Biochemist: The target is a CopC domain-containing protein from Actinomycetota: MRNLKVLLLAVGLLLSSNQIAFAHAELIKSFPVANSTLTKSPSFIQLEFGETLTTLRSKTVNSITILDSNSHKIATSKILVKKGIARVEIIDKLKLGRYSIKYRVVSADGHVLKSQFKFTLR

The starting binder is a nanobody: QVQLQESGGGLVQAGGSLRLSCAASGSISSDLTTTWYRQAPGKQREWVATMFDPRMIYYASSVEGRFTLSRDNAKNTVYLQMNSLKPEDTAVYYCNLGNEFDQYWGQGTQVTVSS

This is the structural model for those sequences.
Amino acid sequence: MRNLKVLLLAVGLLLSSNQIAFAHAELIKSFPVANSTLTKSPSFIQLEFGETLTTLRSKTVNSITILDSNSHKIATSKILVKKGIARVEIIDKLKLGRYSIKYRVVSADGHVLKSQFKFTLR
Amino acid sequence: QVQLQESGGGLVQAGGSLRLSCAASGSISSDLTTTWYRQAPGKQREWVATMFDPRMIYYASSVEGRFTLSRDNAKNTVYLQMNSLKPEDTAVYYCNLGNEFDQYWGQGTQVTVSS
């Protein structure tokens, strides 16, 4: 019964965060999922936002950076933007370990969202 | 059971053209993103191009203007047209089809550009 209450609160928080905590560009979905554990090396990072992102000077204002557990940068493509989606292709197969994804995106109306999350490849 | 097969590689003189194909041999989801990579001997793999859909295609700066990605939905095949080839384009070329659930890789096709 405690797990059901926690699940309902978590769902409620997710739904409420779409409108209240972040006024404009907010992260709706990510691959990898934040704080998840993968068993296959991802070939890309993809972030979906609730608003259209700017494509103007996208390589200058939008970024996705992947760091390994030693804070070394993982090679990726340039950032690719389509509507509310920001994506990078991962160049090489990742070694097992923990990774940090840092991102900065700008919505079409000029609002900046900068945040980070982690995933583990096991 | 999906397998990808690249084809169209070979030996070509600098300035020449090749068209690589990437065909799936099984049933695949129509929402897969196509990505091409290449790797020369002794070098790091590099990203070449990504197609979200036919209207949203991105290229690495080293190939932009020379390479063109396209898709033939009837044949379930993606093409990489490579024009104005340079010796620096010599590599094994790999096709990837993927989404967040499934990722499929081909075994690669060799492209050799002689000077």

Where does it sit?

Structural biologist: Against target strands carrying Phe31, Ser43, Phe44, Leu80, Lys82, Arg87 and Glu89, and loops carrying Lys40, Lys78 and Ile91. Numbering is sequential along each chain, with no antibody scheme. All structures and binding outcomes here are computed rather than measured.

Biochemist: Take Asp53 to Ser, in the binder's CDR2. Better or worse than the starting design?

Structural biologist: Far worse, by prediction. Asp53 forms a salt bridge with target Lys82, and with serine no reliable complex emerges. That charge pair probably helps anchor the loop.

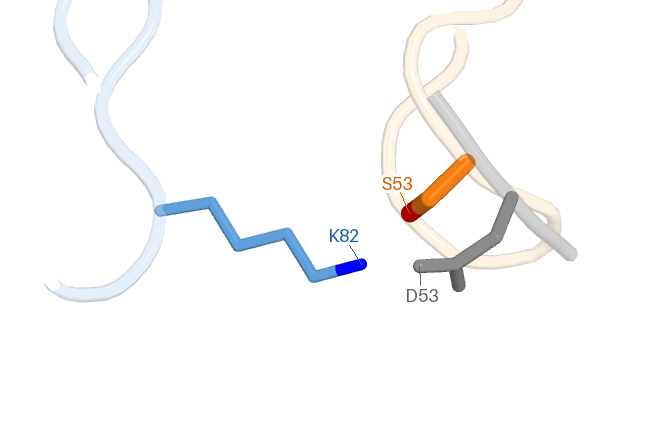
Asp53 to Ser near target Lys82, with the old side chain gray, the new one orange and the target's residues blue. Only one of the repeated predictions is pictured each time, with dashes for its possible hydrogen bonds; a bond that most other predictions lack is treated as absent in the text.

Biochemist: True or false: with Tyr58 to Phe, in CDR2, the binder no longer binds as well.

Structural biologist: False; predicted binding improves. Tyrosine lies against target Lys78 and Leu80 and hydrogen-bonds to the Val81 backbone. Phenylalanine keeps only the Leu80 contact, so perhaps this greasy spot suits a ring without a hydroxyl. This variant becomes the parent, the design we build on.

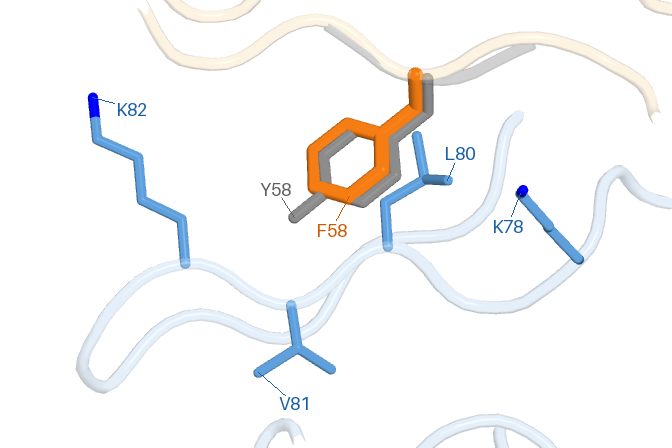
Tyr58 to Phe, with target Lys78, Leu80, Val81 and Lys82.

Biochemist: I only have budget for improvements. Does Phe52 to Leu, also in CDR2, qualify?

Structural biologist: It does; computed binding goes up. Phenylalanine touches target Leu80, Lys82 and Arg87, leucine only Arg87. But binder Arg55 gains a backbone hydrogen bond to target Lys82, and binder Phe58 reaches target Val81. The smaller side chain may let the loop settle closer. We carry it forward.

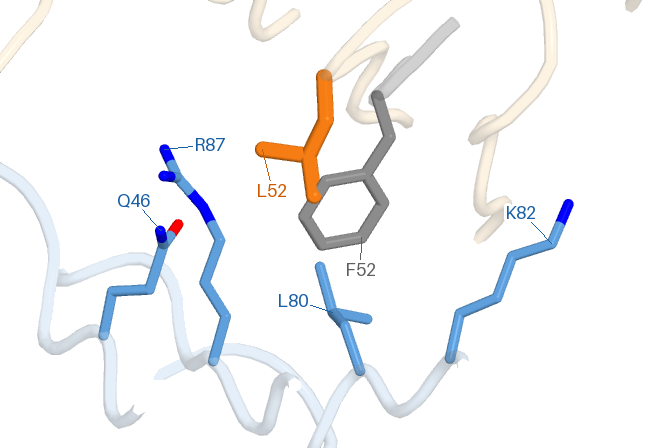
Phe52 to Leu, with target Gln46, Leu80, Lys82 and Arg87.

Biochemist: True or false: Glu100 to Lys, in CDR3, would outperform the parent.

Structural biologist: False, it is predicted to fall far short. Glutamate pairs with target Lys29 and rests on Phe31. Lysine touches Phe31 and Phe44 but brings a positive charge close to Lys29. That repulsion probably outweighs the gains, which include a salt bridge from binder Asp102 to target Lys40.

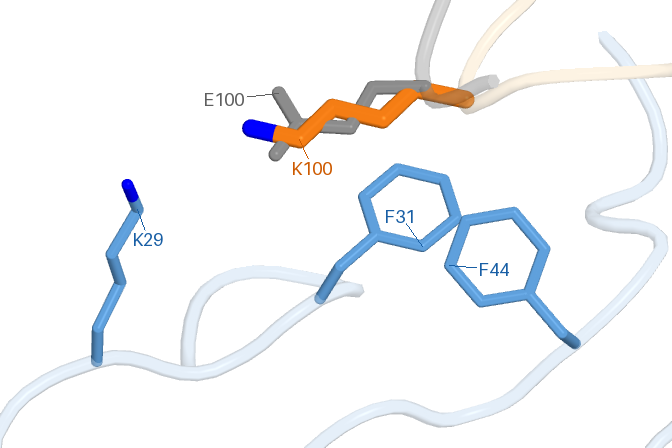
Glu100 to Lys, with target Lys29, Phe31 and Phe44.

Biochemist: What would you expect from Thr50 to Glu, in CDR2?

Structural biologist: Expect much weaker binding. Threonine fits against target Leu80 and Glu89, hydrogen-bonding to the latter. With glutamate, no convincing complex is found, plausibly because a longer, negative side chain crowds another acid.

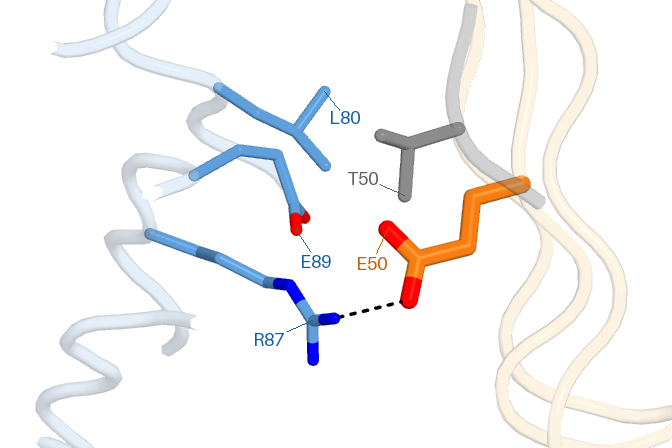
Thr50 to Glu, with target Leu80, Arg87 and Glu89.

Biochemist: Could Tyr59 to Arg, in CDR2, cost the binder some grip?

Structural biologist: No, the modelled grip stays about the same. Both residues hydrogen-bond to target Lys78 through their own backbone, so the side chain seems to matter little. The parent keeps tyrosine.

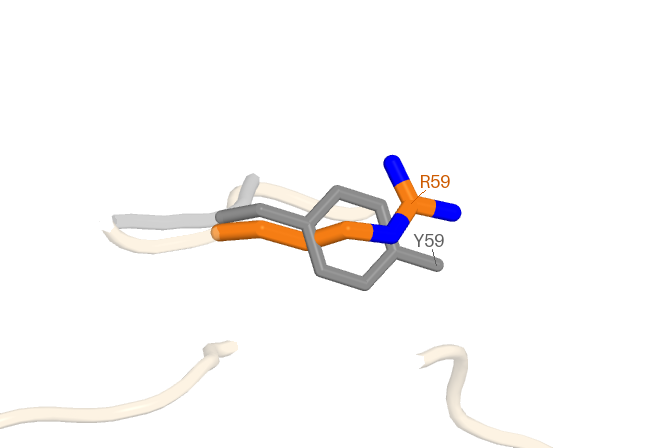
Tyr59 to Arg, with no target residue close enough to be drawn.

Biochemist: Should I order Asn99 to Leu, in CDR3?

Structural biologist: Predicted binding drops sharply, so no. Asparagine only grazes target Phe44. Leucine makes a backbone hydrogen bond to target Ser43, and its neighbours gain contacts with Ser43, Phe44 and Phe31, but binder Glu100 loses its salt bridge to target Lys29. The loop may be rearranging unfavorably despite the added contacts.

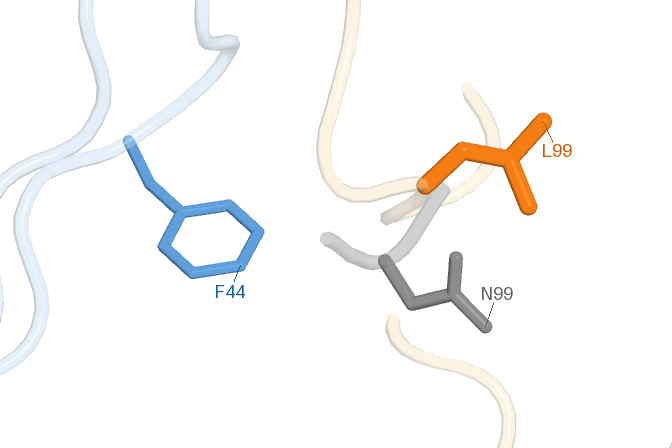
Asn99 to Leu beside target Phe44.

Biochemist: True or false: Met56 to Leu, in CDR2, leaves it binding less well.

Structural biologist: True, it is predicted to bind less well. Both side chains lean on target Lys82, but binder Arg55 loses its backbone hydrogen bond to that lysine. Flexible methionine may accommodate the loop better than branched leucine.

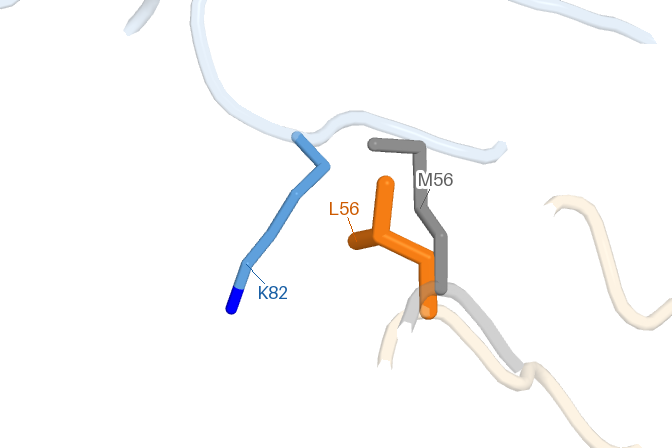
Met56 to Leu beside target Lys82.

Biochemist: Do Gly98 to His and Phe101 to Ala, together in CDR3, earn a place in my budget?

Structural biologist: They do; predicted binding rises. Glycine has no lasting contact, whereas histidine nestles against target Ser43 and Phe44 and hydrogen-bonds to Arg87 and Glu89. Alanine keeps phenylalanine's backbone bond to target Lys40. Binder Trp47 gains target Ile91 and binder Glu100 gains Phe44, while binder Thr35 stops packing against target Glu89 and the Glu100 salt bridge goes. Histidine may fill a gap, but neither mutation can take the credit alone. Both enter the parent.

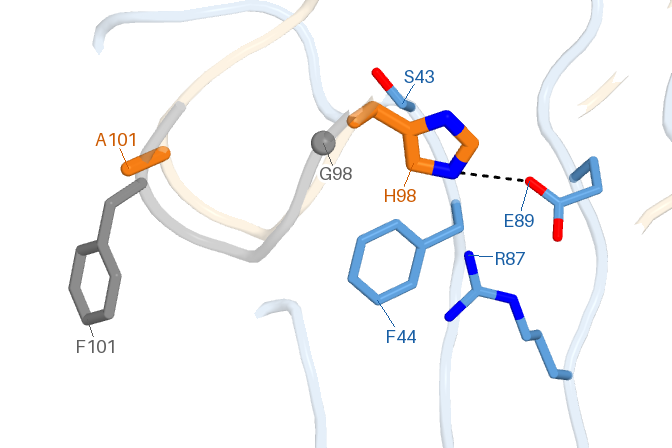
Gly98 to His and Phe101 to Ala, with target Ser43, Phe44, Arg87 and Glu89.

Biochemist: True or false: Tyr59 to Phe would beat this parent.

Structural biologist: False, the two roughly tie in the prediction. The backbone bond to target Lys78 survives again, and a new salt bridge from binder Glu64 to that lysine brings no clear benefit. Tyrosine stays.

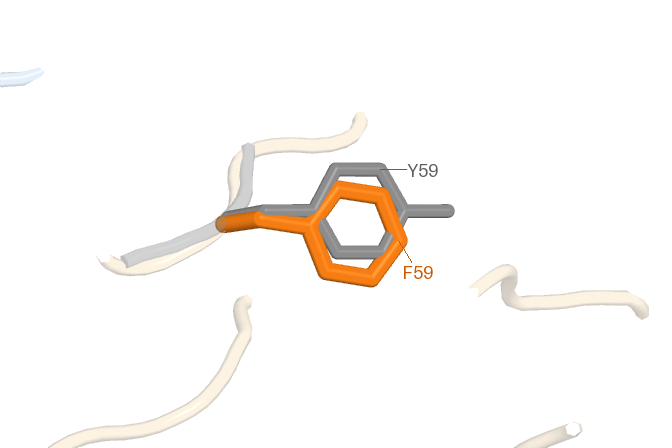
Tyr59 to Phe, with no target residue near enough to show.

Biochemist: What would you expect from Ala101 to Met?

Structural biologist: Expect roughly unchanged binding. Methionine makes the same backbone bond to target Lys40, which any of these side chains seems to allow. Binder Thr35 gains a hydrogen bond to target Glu89, to little effect. We keep alanine.

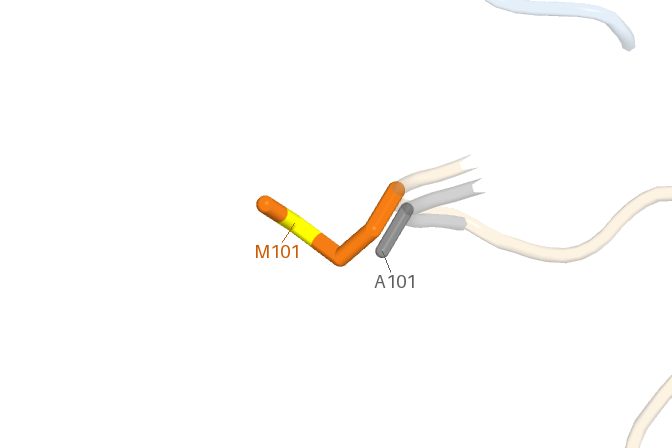
Ala101 to Met, with no target residue within drawing range.

Biochemist: Could Asn99 to Leu loosen the grip of the current parent?

Structural biologist: Yes, the predicted grip loosens greatly. Asparagine still just brushes target Phe44, and leucine now yields no dependable complex. This parent already lacks the Lys29 salt bridge, so losing it cannot be leucine's whole problem.

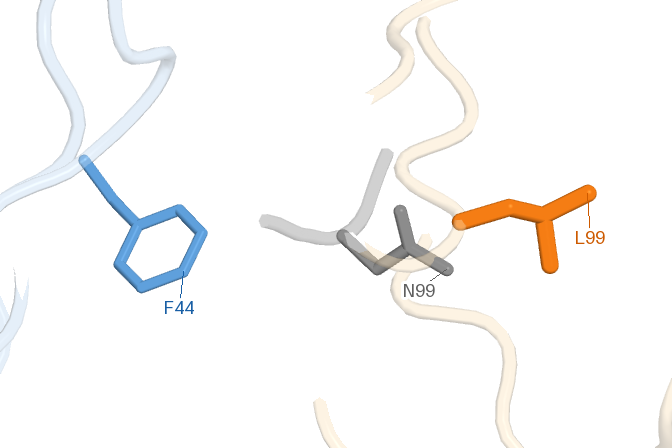
Asn99 to Leu near target Phe44, with the variant laid onto the earlier design's pose.

Biochemist: And Asn99 to Gln, better or worse?

Structural biologist: Far worse in the models. Glutamine keeps the amide and adds just one carbon, yet the binder finds no reliable placement. The faint contact with target Phe44 doesn't explain this; asparagine may be supporting the shape of CDR3.

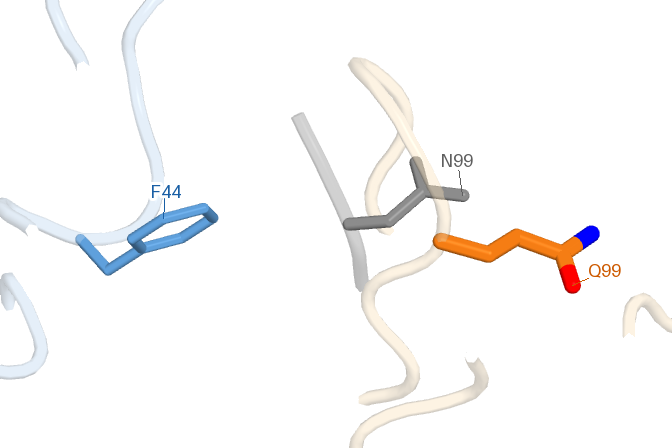
Asn99 to Gln near target Phe44, with the variant superposed on the earlier design's pose.

Biochemist: True or false: Leu52 to Phe with His98 to Val binds less well than the parent.

Structural biologist: True, much less well by prediction, and the binder docks differently. Leucine touches only target Arg87; phenylalanine adds Gln46 and Ile85. Valine lies against target Phe31 and Phe44, without histidine's hydrogen bonds to Arg87 and Glu89. Either mutation, or both, could drive the shift.

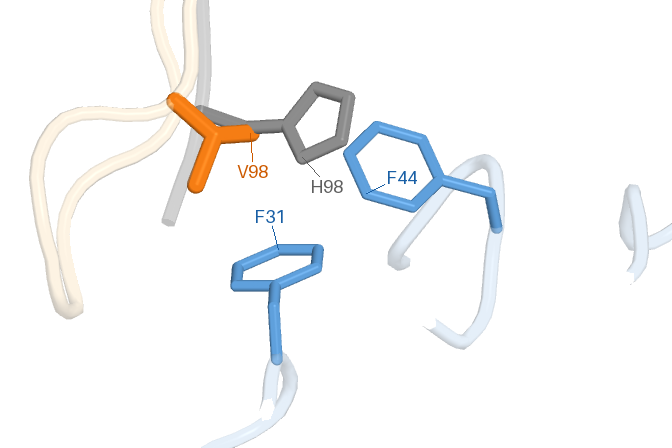
His98 to Val with target Phe31 and Phe44, the old binder laid onto the new pose.

Biochemist: Does Arg55 to Lys, in CDR2, qualify as an improvement?

Structural biologist: It doesn't; computed binding is flat. Arginine makes only marginal contact with target Lys82 in this parent, and lysine bonds to it through the backbone. The charge is conserved and the new bond needs no particular side chain, which may explain the tie. Arginine stays.

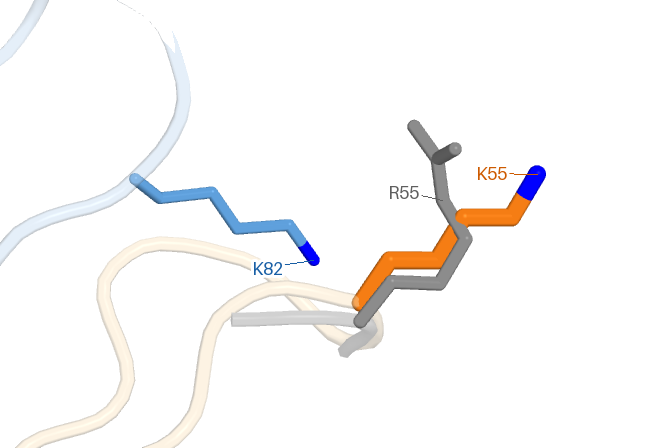
Arg55 to Lys beside target Lys82.

Biochemist: True or false: His98 to Ser would outperform the parent.

Structural biologist: False, they are predicted to be about level. Serine trades histidine's packing and its bonds to target Arg87 and Glu89 for a hydrogen bond to Ser43. Binder Trp47, Ser61 and Glu100 each lose a contact, but the Glu100 salt bridge to target Lys29 returns, binder Thr35 regains target Glu89, and binder Gln103 bonds to the target Ser41 backbone. These exchanges apparently balance, so histidine is not essential, though the parent keeps it.

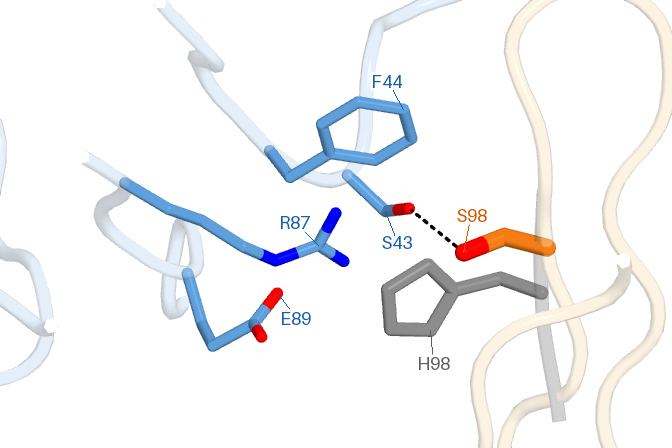
His98 to Ser, with target Ser43, Phe44, Arg87 and Glu89.

Biochemist: Which design comes out best overall?

Structural biologist: The one carrying Tyr58 to Phe, Phe52 to Leu, Gly98 to His and Phe101 to Ala. It is predicted to bind far better than the start, with a confidently modelled interface.

Its sequence is: QVQLQESGGGLVQAGGSLRLSCAASGSISSDLTTTWYRQAPGKQREWVATMLDPRMIFYASSVEGRFTLSRDNAKNTVYLQMNSLKPEDTAVYYCNLHNEADQYWGQGTQVTVSS

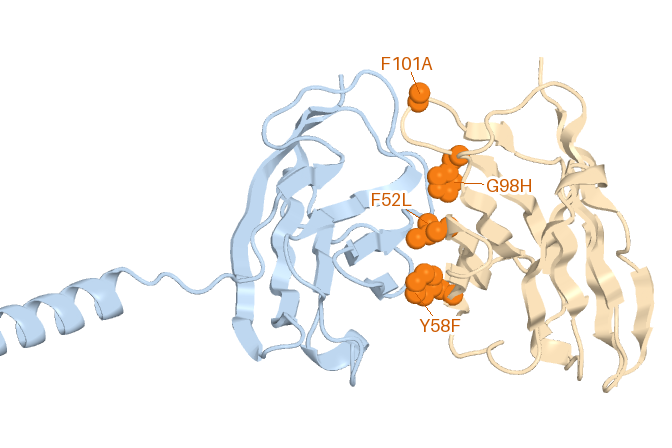
The final complex, with the target pale blue, the binder pale orange and side chains that differ from the start as orange spheres.

Biochemist: So what does this target want from a binder?

Structural biologist: The predictions favor nonpolar cover for target Leu80 and Ile91. Binder Trp47, Thr50 and Phe58 surround the first, and framework residues Tyr37, Arg45 and Trp47 meet the second, although those three were never varied. In CDR2 they prefer phenylalanine to tyrosine at 58, leucine to phenylalanine at 52, and methionine to leucine at 56, beside target Lys82. Keep Asp53, which pairs with that lysine in the starting design.

In CDR3, they favor keeping Asn99 and having a hydrogen-bonding residue, histidine or serine, at 98 near target Ser43. Binder positions 55, 59 and 101 bond through the backbone and tolerate the swaps tried. Avoid an acid at 50 facing target Glu89, a positive charge at 100 near target Lys29, and longer or greasier side chains at 99.